User: The surface this binder covers lies toward the C-terminal end of phosphoglycolate phosphatase from Alphaproteobacteria, taking in a strand, nearby loops and the tail.

Target, possibly one domain of the enzyme: MNGIVFDLDGTLIESAPAICDIANGLMAELDLPALDVAETRRYIGNGASRFLEQALQARRAHSPDAFDTQFTRFMTLYDAAPPEANQPMPGSGEAIHELAAAGYSLAICTNKPMQPTRTLLKSFGWDRLFAAVVAGDTLPERKPHPEPLLKATAELGAAVTFYVGDSEVDAATAEAAGLPFLLFAEGYRKSPLNEIPHAASFSTFAELKGLIESFPVQPATT

Starting minibinder, 93 residues: DELERKKRLIARLLDRILDIFRRALNEGASRAAIRAAIRALLDENGLENVGFAAQYRRNPDGTFDIAFFAWDASEDSPTMQGFLIRGFDPRRR

A model of the two together, with the target as the first chain:
Amino acid sequence: MNGIVFDLDGTLIESAPAICDIANGLMAELDLPALDVAETRRYIGNGASRFLEQALQARRAHSPDAFDTQFTRFMTLYDAAPPEANQPMPGSGEAIHELAAAGYSLAICTNKPMQPTRTLLKSFGWDRLFAAVVAGDTLPERKPHPEPLLKATAELGAAVTFYVGDSEVDAATAEAAGLPFLLFAEGYRKSPLNEIPHAASFSTFAELKGLIESFPVQPATT
Amino acid sequence: DELERKKRLIARLLDRILDIFRRALNEGASRAAIRAAIRALLDENGLENVGFAAQYRRNPDGTFDIAFFAWDASEDSPTMQGFLIRGFDPRRR
């Protein structure tokens, strides 16, 4: 009946340590200082190319001449990375299984590239839970453009769809697409909660199903 | 209280919001145009701090499923007004 689209990094999955390892593989090849996890979190959300650009800029190593080669190498490391450094956010796996068992149609909308996305979903046994996966390289447009979210929504075929994410990028995407945004407060946002537009927020995944069901979804009498 | 006042006011506007969907879907208007029209209606009624979602999908038979939800932007609670209509035919009253 209802659909739910989820962001991955910072929402369903704690991925910053894994992305940090990947980025540091490249930093070591370039003889540049390593990132820590806190720095890594600050760069997640706007896609892999923007992530790498920020990491190189912070090291005063960004060069337009070298960037395409460095990005190709980064993506090679990203695609080859073992998934084991990633972990579900506390309770997220239980929540998506609970929602699927209750009859919700589920989808992914992420700026993460498709190959690492598929590897990660398979590693957690989540690969059959999602009716649709829209990744950072599925369309020319990425979040905060609304088209990735609209595509994920259309593939669910649900009458009402919620968007669950953790960041300013997700909030802007939901607003542009016209979906109610449910903000996971314990992810990678940089702004205070009251500066990020949302329909509701939550801090534990155990409360997510009840939160969704508290929305007024009854048909109007016409 | 202020929340209840907003709920009652939004309830009075639901037919007008439905009319926005009807006209827009008949005319092939964009999702952005529907959102802008609802934003304008809410604003002109003193509901500038009310957030909302407006969704639709086209069914194979040419009808639409449409949904509207409103919430108080100053509160973290989805207790405001809304509707979900399945099989909405914008060509019919």

How do they meet?

Advisor: The binder's three strands lie against target residues including Val160, Leu179, Pro180 and Val217, while its second helix reaches Leu150 and Glu175. All structures and binding effects here are computed, not measured in a laboratory.

User: Is the first trial, R31Y/D65A, predicted to be good or bad for binding?

Advisor: Bad. In the second helix, the binder's Arg31 rests against target Leu150, whereas tyrosine only grazes target Ala177 and Gly178. Binder position 65 keeps its contact with target Ala159. Losing arginine's flexible reach may matter, but so may losing aspartate's charge. The starting design remains the running best.

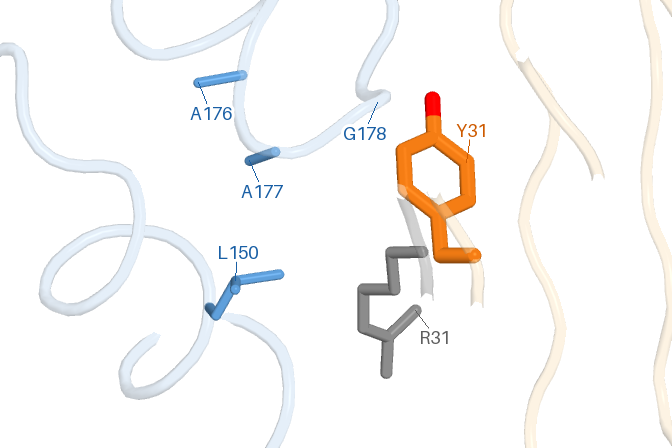
R31Y near target Leu150, Ala177 and Gly178, with the old side chain gray, the new one orange and target residues blue. Dashes in these pictures mark polar contacts in a single prediction; the description keeps to bonds found in a majority of the models.

User: Does Q55N/P78S/L84R leave predicted binding unchanged?

Advisor: No, it falls sharply. The binder's shorter Asn55 hydrogen-bonds to the backbone of target Ala177 instead of Thr161, and its loop residue Ser78 loses proline's contact with target Phe215. In the third strand, Arg84 reaches target Asn2 but gives up Val217, and its backbone bond shifts from Ala220 to Gln218. Reduced nonpolar contact is a plausible cost.

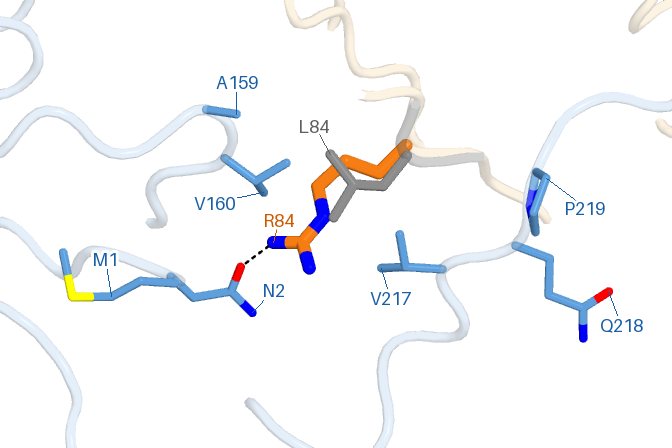
L84R beside target Asn2, Val160, Val217 and Gln218.

User: What does F69M/Q81G do to binding in the model?

Advisor: It strengthens it. In the binder's second strand, Phe69 touches target Val160, Pro216 and Val217. Methionine trades Pro216 for Phe162, Pro180 and Phe215, perhaps because a flexible chain settles into this hydrophobic patch. Binder residue 81 only brushes target Pro216 either way, although glycine could free the backbone. Both replacements enter the running best, and neither can be credited alone.

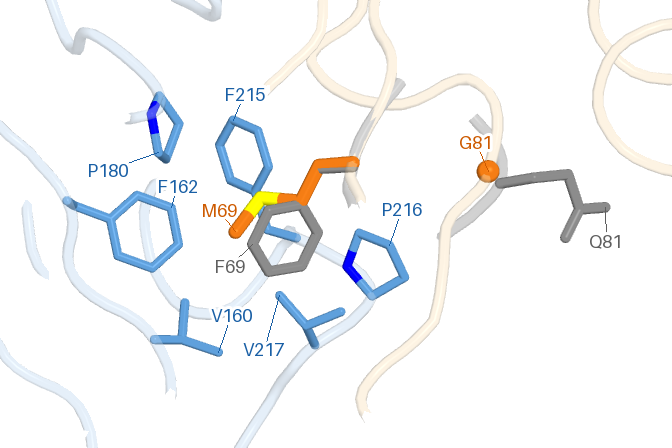
F69M/Q81G among target Val160, Phe162, Pro180 and Phe215 to Val217.

User: Is the Q55W/R57W variant expected to hold the target as well as the running best?

Advisor: No, far less well, and it cannot be placed reliably. In the first strand, the binder's Gln55 and Arg57 hydrogen-bond to the backbone of target Thr161 and Gly157, respectively. Bulky tryptophans probably cannot reproduce that geometry.

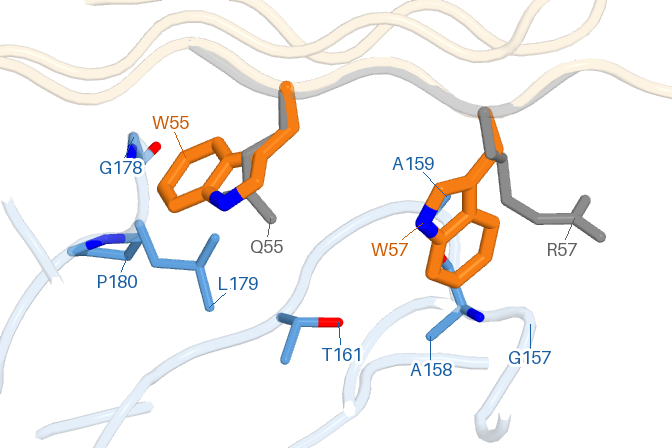
Q55W/R57W laid onto the earlier design's pose, near target Gly157, Thr161 and Leu179.

User: Hypothetically, would Q55L/R57F/F83L make this binder worse or better?

Advisor: Much worse, by prediction, with no dependable bound arrangement. Leucine and phenylalanine side chains cannot make the hydrogen bonds of binder Gln55 and Arg57, a likely cost. The binder's Phe83 only skims target Val217 beforehand, and its replacement's share is unknown.

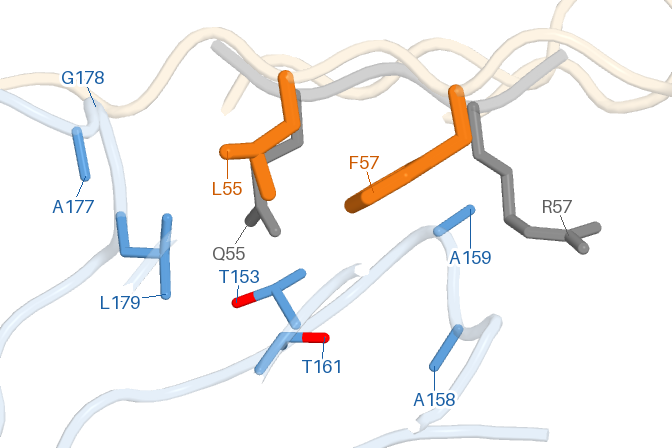
Q55L/R57F near target Ala158, Thr161 and Leu179.

User: Would the modelled binder bind better or worse after A53F/M69L?

Advisor: Far worse, apparently, and its position becomes uncertain. The binder's Ala53 sits against target Leu179 and Pro180, where a ring may not fit. Leucine at binder position 69 may also fill the neighboring patch poorly.

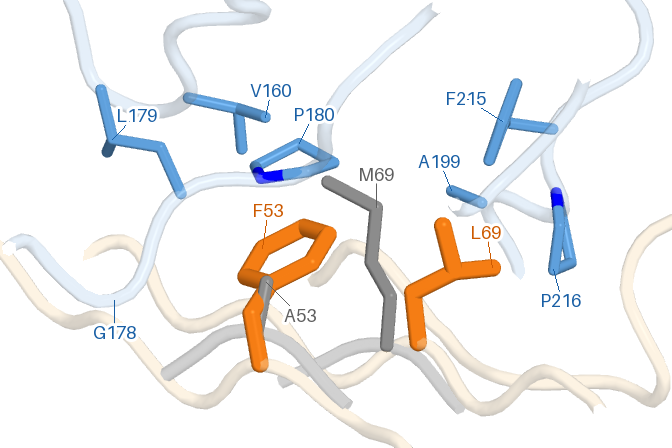
M69L/A53F near target Val160, Leu179, Pro180 and Phe215.

User: Good or bad for predicted binding: A53V/Q55L/D65W?

Advisor: Very bad, with no trustworthy placement. Binder residues 53 and 55 both lie against target Leu179, so valine could crowd that spot while leucine removes the bond to target Thr161. Tryptophan also adds bulk where binder Asp65 meets target Ala159.

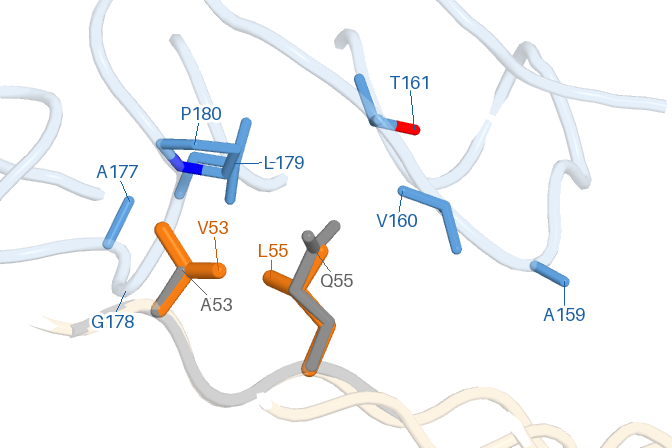
Q55L/A53V laid onto the earlier design's pose, near target Thr161, Leu179 and Pro180.

User: Does A53V/R86A leave computed binding unchanged?

Advisor: No, it drops steeply, and the complex is again poorly defined. The binder's Arg86 only grazes target Met1, Asn2 and Ala159, so suspicion falls on crowding at binder position 53, although the lost charge could contribute.

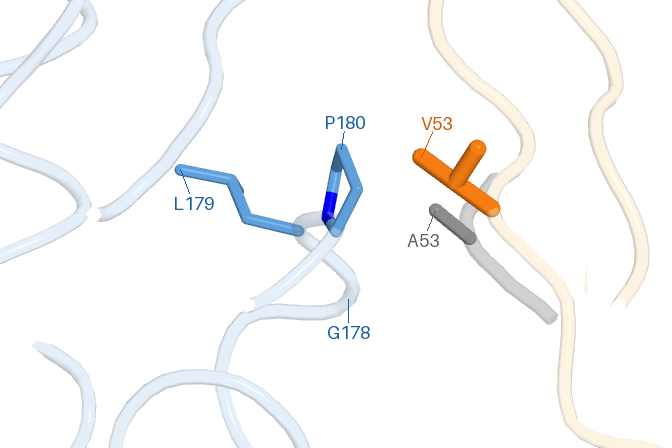
A53V beside target Gly178, Leu179 and Pro180.

User: What is R31K/Q55E expected to do to binding?

Advisor: It weakens it greatly, leaving no credible docking. Glutamate resembles the binder's Gln55 in shape but cannot donate a hydrogen bond to the backbone of target Thr161. Lysine keeps the charge of binder Arg31 but may not match its fit against target Leu150.

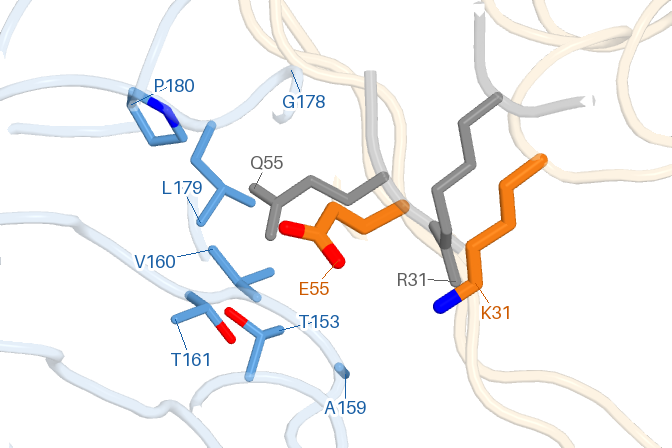
Q55E/R31K near target Thr153, Thr161 and Leu179.

User: Does the R31K/D65F variant still hold on as well in the prediction?

Advisor: No, far less well, and where it sits is unclear. The binder keeps Gln55 this time, so either lysine near target Leu150, a ring near target Ala159, or their combination is enough to hurt.

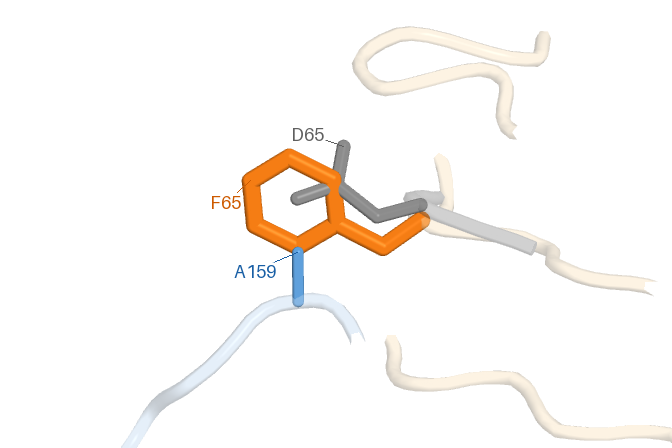
D65F beside target Ala159.

User: Would S74D/T79P/F83W hypothetically make the binder worse or better?

Advisor: Better, by prediction. In the binder's loop, residue 74 has no stable target contact either way, while Pro79 meets target Ser214 and Phe215 in place of threonine's contact with Pro216. The binder's Trp83 lies against target Gln218 and Ala220, where phenylalanine only skimmed Val217, and its Gly82 gains a backbone bond with Gln218. A stiffer loop and broader ring may together secure the target's tail. All three replacements join the running best.

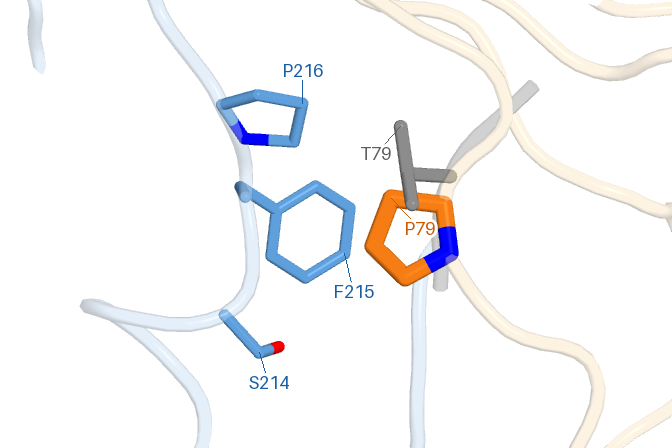
T79P beside target Ser214, Phe215 and Pro216.

User: Is binding predicted to be better or worse after R31M/M69I/R86A?

Advisor: Much worse. Binder Met31 loses target Leu150, and Ala86 has no lasting contact. The binder's Met69, now resting on target Phe162 and Pro180, gives way to an isoleucine touching only Phe215, perhaps because its branched shape fits poorly. Binder Arg35 also loses its salt bridge to target Glu175, and Gly82 its bond to Gln218.

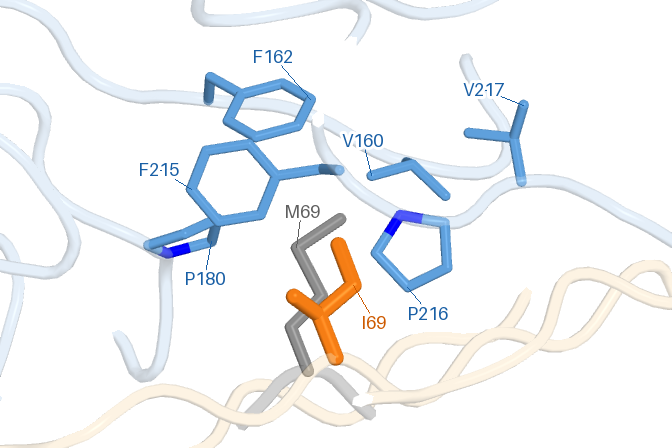
M69I among target Phe162, Pro180 and Phe215.

User: Is M69F/E75D good or bad for modelled binding?

Advisor: Neither. The binder's restored Phe69 keeps target Phe162 and Pro180 and adds Val160, Phe215 and Val217, while its loop residue 75 stays free of steady contact. The extra contacts bring no clear gain, suggesting that methionine and phenylalanine both suit this patch. The running best keeps Met69 and Glu75.

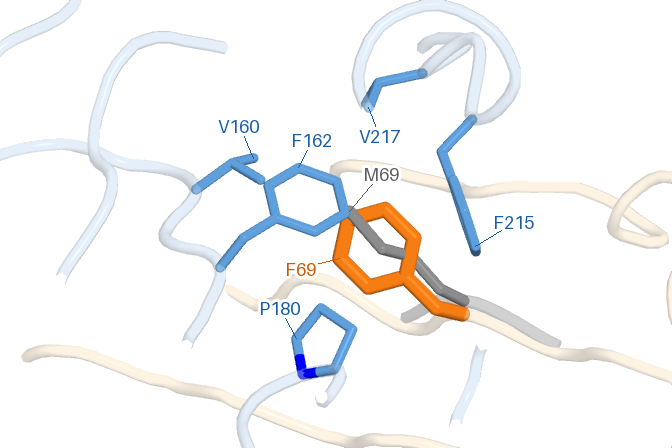
M69F among target Val160, Phe162, Pro180, Phe215 and Val217.

User: Does W71Y/E75N leave predicted binding as it is?

Advisor: No, it goes down a long way. In the second strand, the binder's Trp71 covers target Pro180, His198 and Ala199 and hydrogen-bonds to the His198 backbone. Tyrosine loses that bond and Pro180, and binder Gly82 and Leu84 lose their backbone bonds to target Gln218. Binder Asn75 makes no stable contact, so the smaller ring is the likelier cause.

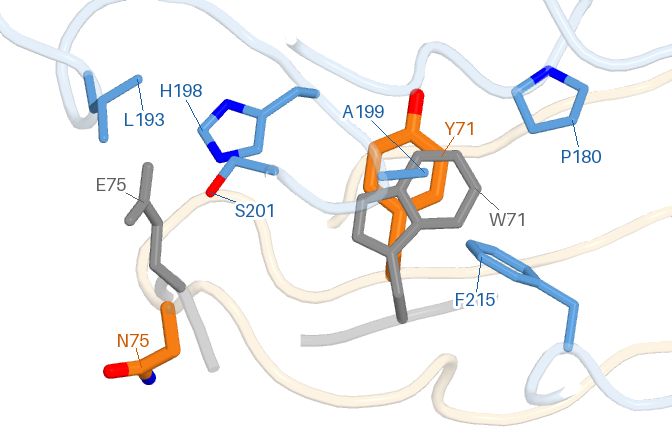
W71Y/E75N near target Pro180, His198 and Ala199.

User: What does A67L/E75V do to computed binding?

Advisor: Nothing notable. In the binder's second strand, leucine settles against target Val160 and Val217, where alanine only brushed Ala159 and Val160. Binder Val75 has no steady partner. Leucine seems to fit, but the contacts do not explain why it brings no gain. The running best is unchanged.

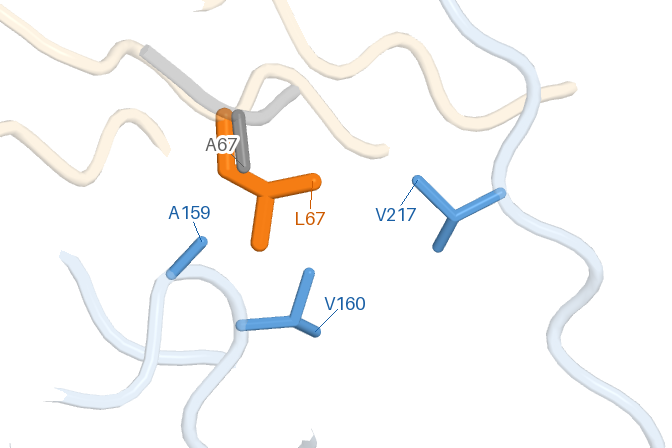
A67L beside target Ala159, Val160 and Val217.

User: Is the W71F/E75Y/W83N variant expected to hold on just as well?

Advisor: No, much less well. The binder's Phe71 loses target Pro180 and the His198 hydrogen bond, and its Asn83 loses the broad contact with target Gln218 and Ala220. Backbone bonds to Gln218 go too. Binder Tyr75 reaches target Asn194, Pro197 and His198, which apparently cannot make up for both tryptophans.

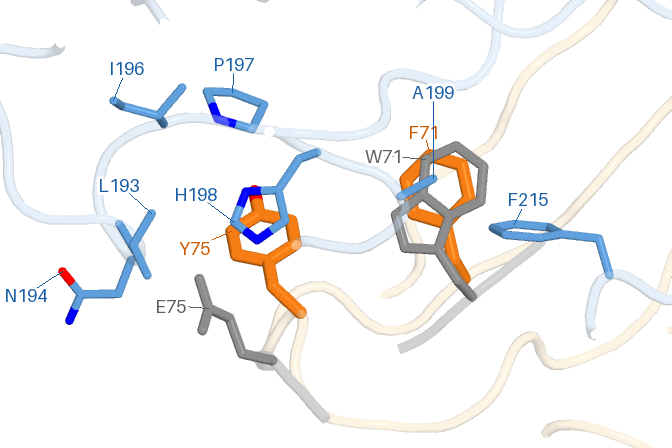
W71F/E75Y near target Asn194, Pro197, His198 and Ala199.

User: Hypothetically, would A67Y/E75L/G82K make binding worse or better?

Advisor: Far worse in the model. Binder Tyr67 presses against target Ala159 and Val160, while Leu75 finds no stable contact. The binder's Lys82 adds contact with target Val217 and a backbone bond to Pro216, but its Leu84 loses the backbone bonds to target Gln218 and Ala220. Added bulk may disturb the pairing with the tail.

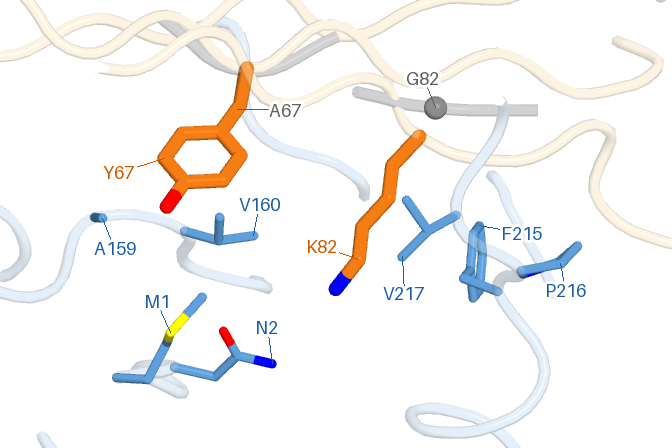
G82K/A67Y near target Ala159, Val160, Pro216 and Val217.

User: Would predicted binding be better or worse after W71Q/L84Q?

Advisor: Much worse, with no reliable bound structure. The binder's Trp71 covers target Pro180 and Ala199, and its Leu84 covers target Ala159 and Val160. Polar glutamines probably suit these nonpolar surfaces poorly.

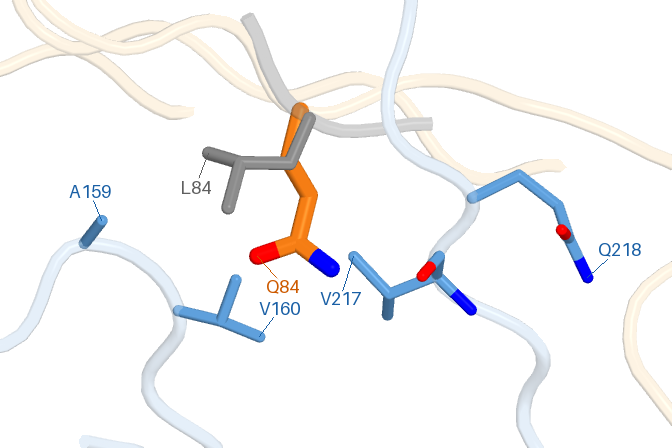
L84Q laid onto the earlier design's pose, near target Ala159, Val160, Val217 and Gln218.

User: Which design is best overall?

Advisor: The one carrying F69M/S74D/T79P/Q81G/F83W. It is predicted to bind far better than the start, with a confidently modelled interface.

Its sequence: DELERKKRLIARLLDRILDIFRRALNEGASRAAIRAAIRALLDENGLENVGFAAQYRRNPDGTFDIAFMAWDADEDSPPMGGWLIRGFDPRRR

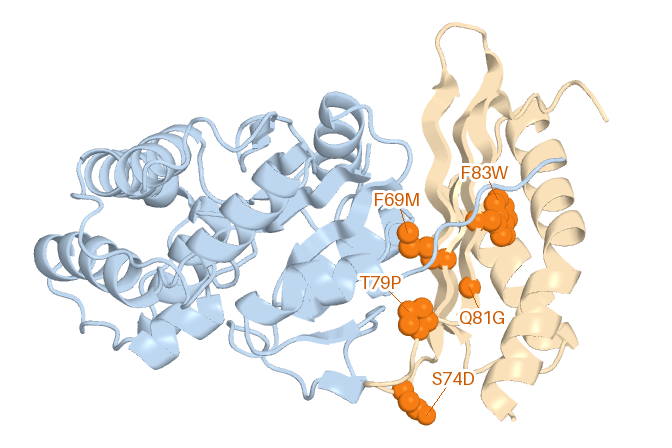
The whole final complex, with the target pale blue, the binder pale orange and side chains that differ from the start as orange spheres.

User: What does this target want from a binder?

Advisor: The predictions favor a hydrophobic center: binder Met69 or Phe69 against target Phe162 and Pro180, a small Ala53 against Leu179, and Trp71 covering Pro180 and bonding to His198. Beside it, they favor binder Gln55 as a hydrogen-bond donor to target Thr161, with Arg57 near Gly157 and the long Arg31 against Leu150. Along the target's tail, they favor binder Pro79, a broad Trp83 and a nonpolar Leu84, with the backbones of Gly82 and Leu84 paired to target Gln218 and Ala220.

They disfavor bulk at binder positions 53 and 65, branched side chains at 69, polar ones at 84, replacing Arg31, Gln55 or Trp71, and anything that loosens the tail pairing. Binder position 75 appears to tolerate aspartate or valine, and 67 leucine. Since every trial combines replacements, each single-position preference remains an inference.